# Fitting a minibinder to ribose-5-phosphate isomerase

An exposed strand edge poses a mixed chemical problem: its backbone offers hydrogen bonds, while the surface around it interleaves nonpolar side chains with charged ones. Here a 94-residue minibinder meets such a site on bacterial ribose-5-phosphate isomerase. All structures are predicted, and every binding outcome is computed from them rather than measured.

Target sequence: MTQKVKSGEAERGIMVCGTGVGASIAANKVKGIRAAVCHDIHSAHQSVEHDDVNVMCIGAKIVGSWLAQDLVESYLTAEFSTDEDCRRRVEMLHAMDAEG

Starting binder: HHHFRQRPVVIDVANANLQVLGTAEYTVEDRGDPISGTGTFTDADGEPVPGVRLDTLLDFMRRVLSEPDDDDAAATDARKRARVRAFIAEQRRQ

Modelled complex:
């Protein structure tokens, strides 16, 4: 899945696993992936708006299916902000990724 | 509105060792409602089933991923793959 997001074949990816934590760590090892664990509606939305997250990770052992559906909907409806501060933050993440 | 920005989305279901058990692909056609239809779920062996609703998929994922793991990682993986095959068979009977 990270290959499809990295290539642009898929706009965004979602990983569902036990807690989501290991998935986010592993996804962030792939260049061009910005992964985050989101278990509340606000962080799911803000992850895209402020940090241009392209892989959201959800723990099936943490959230029920109703909340998971709300998280997916919140995540997918959000759009990355055009604010210069948000752009600069993502550019900084990309620079760190290139050095690692 | 078939030429409006299509937003392809991929959802992976992964076990504890991050092996992907299956992948669902959805396309969001409207800006206001991110997923209102169905998608295609494909298991790790490449067996597809179309027409899967998101709520059905997420409920299945929660059930499978909440099961206690066996002491043997291969046995756990085999059981979860069997659950996925059963899910596909059930969806095909609709």
């Amino acid at each position: 899945m990270t290959q499809k997001v990295k290539s642009g074949e898929a706009e965004r990816g979602i990983m569902v696993c036990g807690t989501g934590v290991g998935a986010s760590i592993a996804a962030n090892k792939v260049k061009g992936i910005r992964a985050a664990v989101c278990h509340d509606i606000h962080s799911a939305h803000q992850s895209v708006e402020h940090d241009d997250v392209n892989v959201m990770c959800i723990g099936a052992k943490i959230v029920g299916s109703w909340l998971a559906q709300d998280l997916v909907e919140s995540y997918l409806t959000a759009e990355f902000s055009t604010d210069e501060d948000c752009r600069r933050r993502v550019e900084m993440l990309h620079a760190m990724d290139a050095e690692g | 509105h078939h030429h409006f920005r299509q937003r392809p989305v991929v959802i992976d279901v992964a076990n504890a060792n991050l092996q992907v058990l299956g992948t669902a692909e959805y396309t969001v056609e409207d800006r206001g409602d991110p997923i209102s239809g169905t998608g295609t779920f494909t298991d790790a062996d490449g067996e597809p089933v179309p027409g899967v609703r998101l709520d059905t998929l997420l409920d299945f994922m929660r059930r499978v991923l909440s099961e206690p793991d066996d002491d043997d990682a291969a046995a756990t993986d085999a059981r979860k793959r069997a659950r996925v095959r059963a899910f596909i068979a059930e969806q095909r009977r609709q």

Each candidate makes one mutation in the parent, the best binder design so far, and is compared with it.

## Candidate 1

Q: What does D to F at position 12 do?

A: The ranking is essentially unchanged, and D12 stays. The ring adds contacts with target T2 and M15, while backbone hydrogen bonds to target I14 and V16 persist. Strand pairing may matter more here than the side chain.

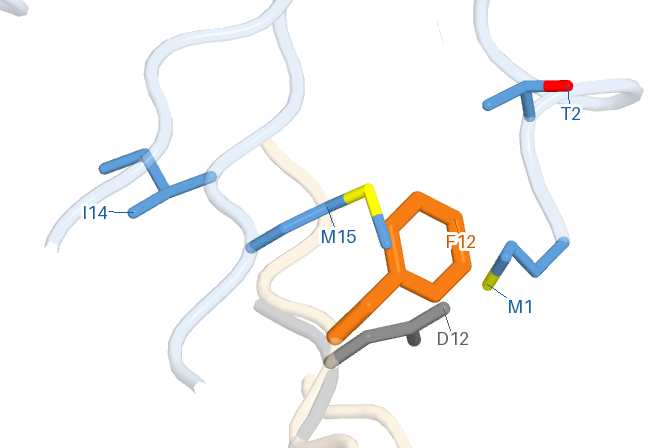
D to F at position 12, with the old side chain gray, the new one orange, and target M1, T2, I14 and M15 blue. These views use one predicted model apiece and draw its polar contacts as dashes; only those that persist from model to model count as bonds in the text.

## Candidate 2

Q: How does L to Y at position 65 fare?

A: It ranks about level, so L65 remains. This helix residue keeps target C17 and A60 but trades V16 for G18 and K61, apparently an even exchange.

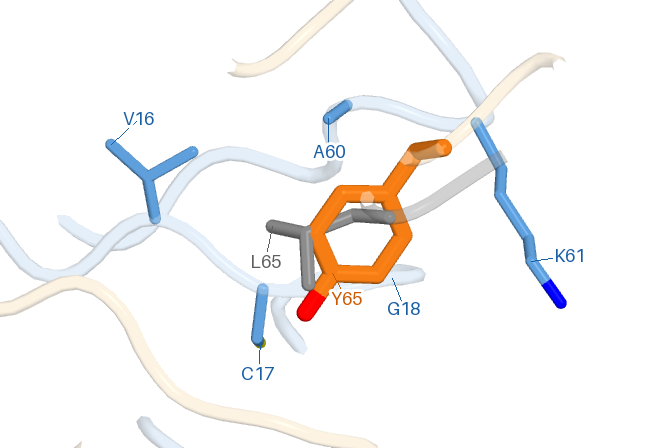
L to Y at position 65, beside target V16, C17, G18, A60 and K61.

## Candidate 3

Q: What follows from I to T at position 11?

A: The candidate ranks lower and is dropped. In the parent's pairing strand, I11 rests against target I14. Smaller, polar threonine may undermine that nonpolar contact, but the variant cannot be placed reliably, so its contacts are unknown.

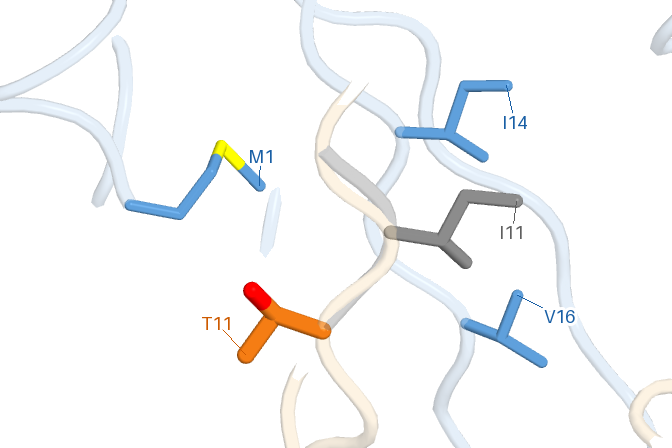
I to T at position 11, overlaid on the parent's pose near target M1, I14 and V16.

## Candidate 4

Q: What about R to M at position 62?

A: The predicted gain is large, and this becomes the parent. From the binder's helix, arginine meets only target G64, whereas methionine nestles among A60, V63, S65 and A68. An uncharged, flexible chain probably suits this largely nonpolar patch. Nearby contacts also shift, with binder I35 and L58 both reaching target V72.

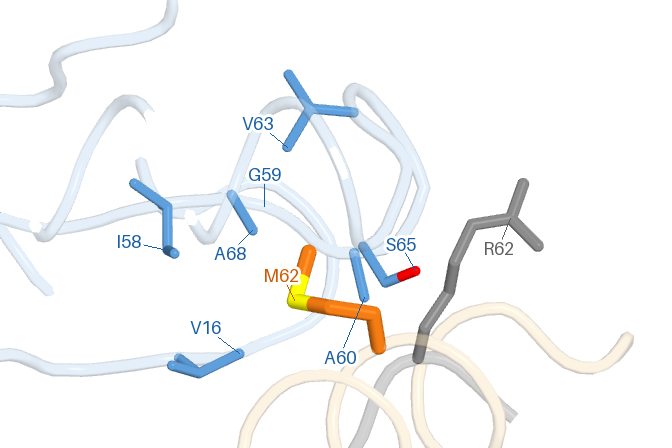
R to M at position 62, among target A60, V63, S65 and A68.

## Candidate 5

Q: How does A to L at position 14 compare?

A: The modelled interface improves, and L14 is carried forward. This strand position keeps its backbone hydrogen bond to target V16 and now also contacts M15. The longer side chain plausibly buries nonpolar surface beyond alanine's reach.

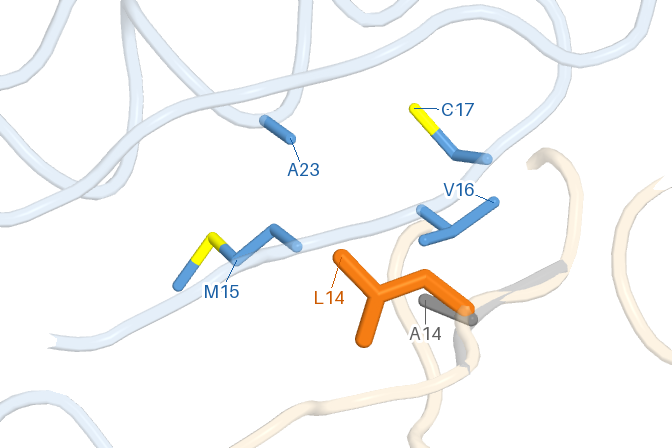
A to L at position 14, near target M15, V16, C17 and A23.

## Candidate 6

Q: What happens with P to R at position 34?

A: The calculation disfavors it, so proline stays. In a binder loop, P34 lies against target helix residues E73, L76 and T77, while arginine only grazes E73. Losing that compact fit seems to outweigh any attraction between opposite charges.

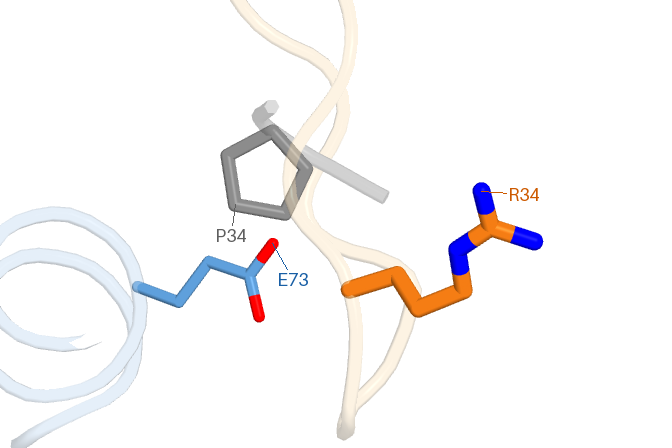
P to R at position 34 near target E73, with the parent overlaid on the new pose.

## Candidate 7

Q: Where does V to M at position 13 rank?

A: It ranks higher and becomes the parent. Both versions of this strand residue merely brush target V16, so the contacts do not explain the gain.

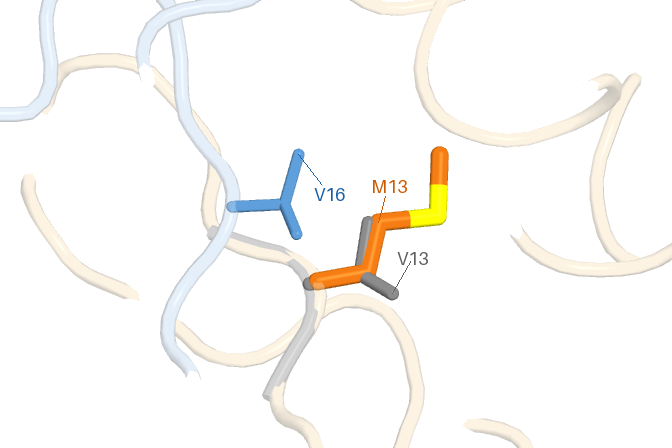
V to M at position 13, beside target V16.

## Candidate 8

Q: What comes of E to D at position 25?

A: The prediction hardly moves, and E25 is retained. Either acid on the binder's second strand forms a salt bridge with target K4, suggesting that the pairing tolerates a shorter chain.

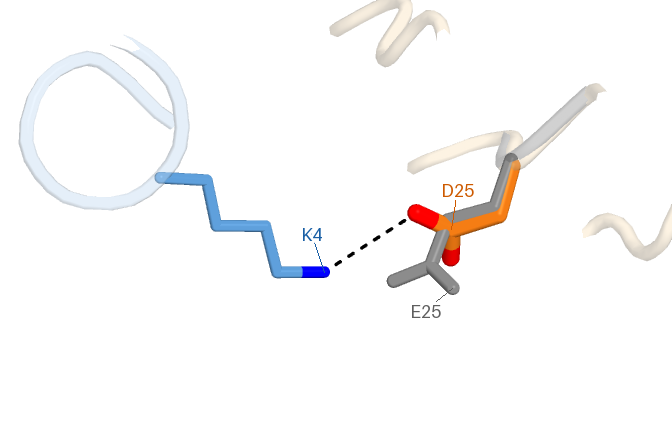
E to D at position 25, with target K4.

## Candidate 9

Q: How does M to I at position 62 fare?

A: It roughly ties with the parent, which keeps methionine. Isoleucine preserves contact with target A60, S65 and A68 and swaps V63 for G64. Another nonpolar chain of similar size appears to serve equally well.

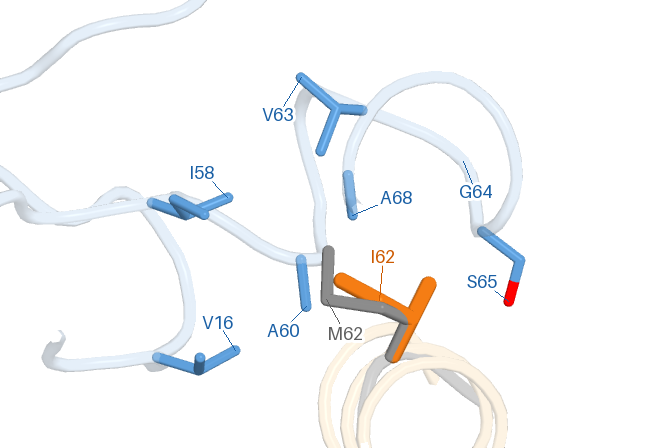
M to I at position 62, among target A60, V63, G64, S65 and A68.

## Candidate 10

Q: What does V to M at position 28 do?

A: Predicted binding is much the same, leaving V28 in place. Valine on the second strand scarcely reaches target L76, while methionine contacts both L76 and R12. Losses elsewhere, including binder R7's hydrogen bond to the target L76 backbone, may offset this.

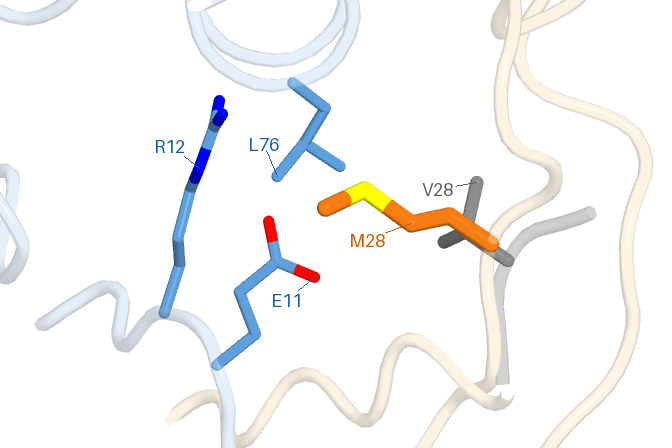
V to M at position 28, near target E11, R12 and L76.

## Candidate 11

Q: What about I to V at position 35?

A: The ranking holds steady, and I35 stays. The shorter loop residue keeps target Q69 but loses V72, a contact that seems dispensable here.

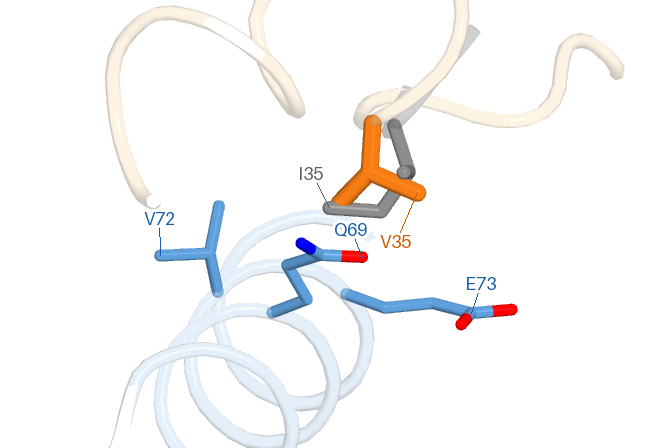
I to V at position 35, beside target Q69, V72 and E73.

## Candidate 12

Q: How does V to W at position 28 compare?

A: The calculation has no clear preference, so valine remains. Tryptophan turns a marginal touch on target L76 into packing against L76 and T77. As with methionine, covering more surface here appears to add little.

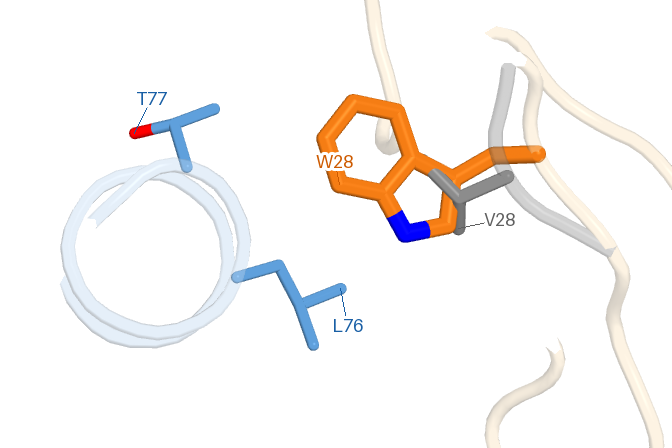
V to W at position 28, with target L76 and T77.

## Candidate 13

Q: What follows from S to E at position 66?

A: The result is about even, and the parent stands. Both residues contact target A60 from the binder's helix, and the added charge forms no salt bridge with nearby target K61.

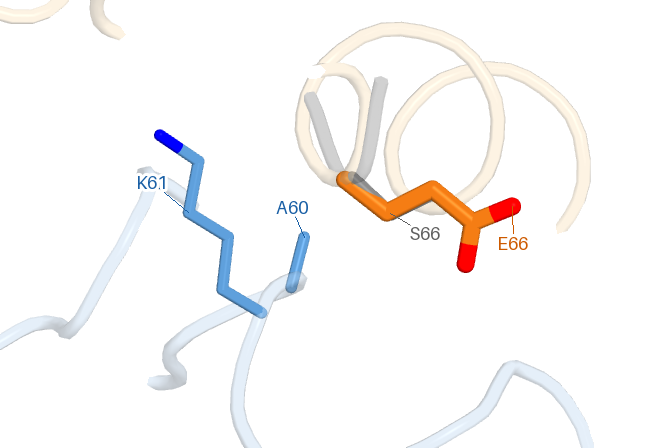
S to E at position 66, near target A60 and K61.

## Candidate 14

Q: Where does D to Y at position 33 rank?

A: It ranks alongside the parent and is not kept. Tyrosine replaces a like-charge approach to target E73 with packing, and the backbone of binder I35 gains a hydrogen bond to E73. These loop contacts look helpful, leaving the flat result unexplained.

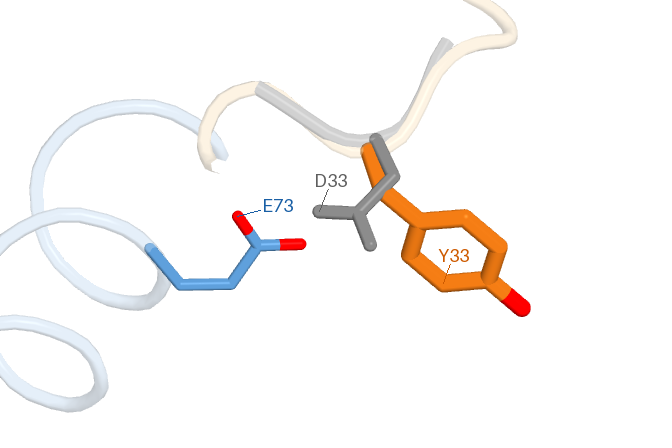
D to Y at position 33, beside target E73.

## Candidate 15

Q: What happens with L to F at position 58?

A: No clear gain or loss is predicted, so L58 stays. The ring keeps this helix position's contacts with target Q69 and V72 and adds V16 and A68. There seems to be room for it, but little reward.

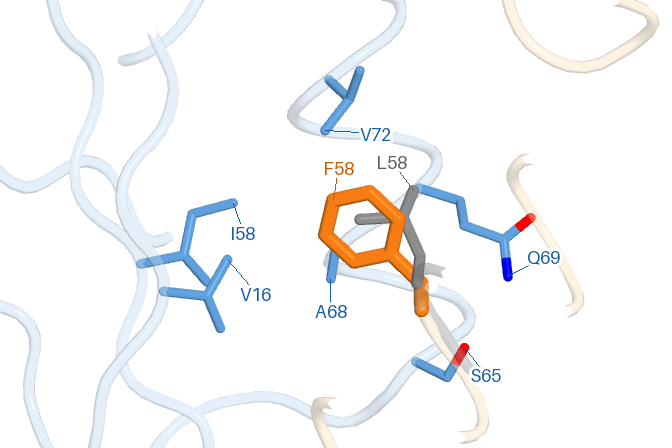
L to F at position 58, among target V16, A68, Q69 and V72.

## Candidate 16

Q: What comes of M to Y at position 62?

A: This is expected to be a weaker binder, and methionine is retained. Tyrosine keeps methionine's partners and adds target V16, I58, G59 and G64. However, binder D59 loses its packing against target S65, and binder E67 its backbone hydrogen bond to target K61. The bulky ring may crowd the patch and disturb its neighbors.

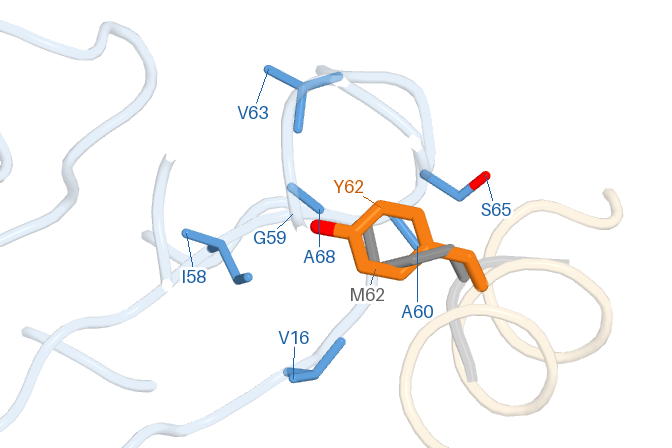
M to Y at position 62, among target V16, I58, G59, A60, V63, S65 and A68.

## Candidate 17

Q: What does D to N at position 33 do?

A: The ranking is little changed, and D33 remains. Asparagine removes the negative charge near target E73 and makes only glancing contact. Together with the tyrosine result, this suggests that the repulsion costs little.

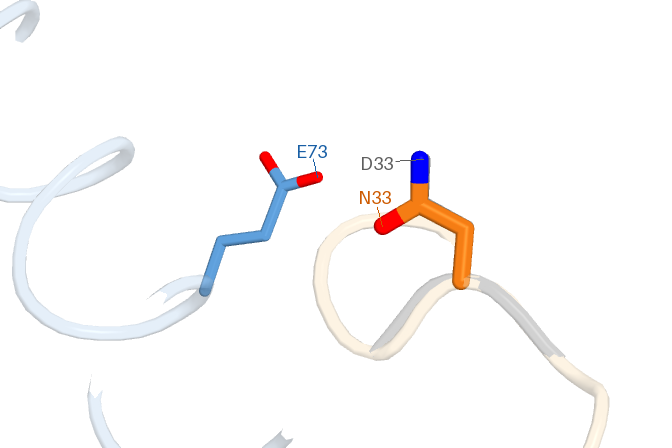
D to N at position 33, with target E73.

## What this target wants

The best design overall is candidate 7, which ranks far above the start. It combines R to M at position 62, A to L at position 14 and V to M at position 13.

Final binder: HHHFRQRPVVIDMLNANLQVLGTAEYTVEDRGDPISGTGTFTDADGEPVPGVRLDTLLDFMMRVLSEPDDDDAAATDARKRARVRAFIAEQRRQ

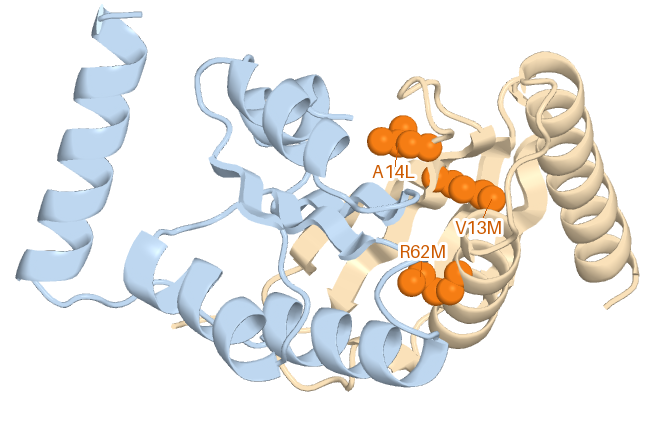
The final complex, with the target pale blue, the binder pale orange, and side chains that differ from the start as orange spheres.

The predictions favor a binder strand whose backbone, at positions 8, 10, 12 and 14, pairs with target E11, R12, I14 and V16. Along it they prefer nonpolar side chains: isoleucine at 11 against target I14, leucine at 14 against target M15 and, for unclear reasons, methionine at 13.

On the binder's helix, the largest predicted benefit comes from a medium-sized nonpolar residue at 62, methionine or isoleucine, flanked by hydrophobic contacts from 58, 61 and 65. Compact proline at 34 suits the target helix around L76. Salt bridges from binder R5, R7 and E25 border the interface, though their value is not isolated.

The calculation disfavors threonine at 11, arginine at 34, and arginine or tyrosine at 62. Extra bulk at 12, 28, 58 or 65 and charge removal at 33 are tolerated without clear benefit, so added contact alone is a poor guide to predicted binding.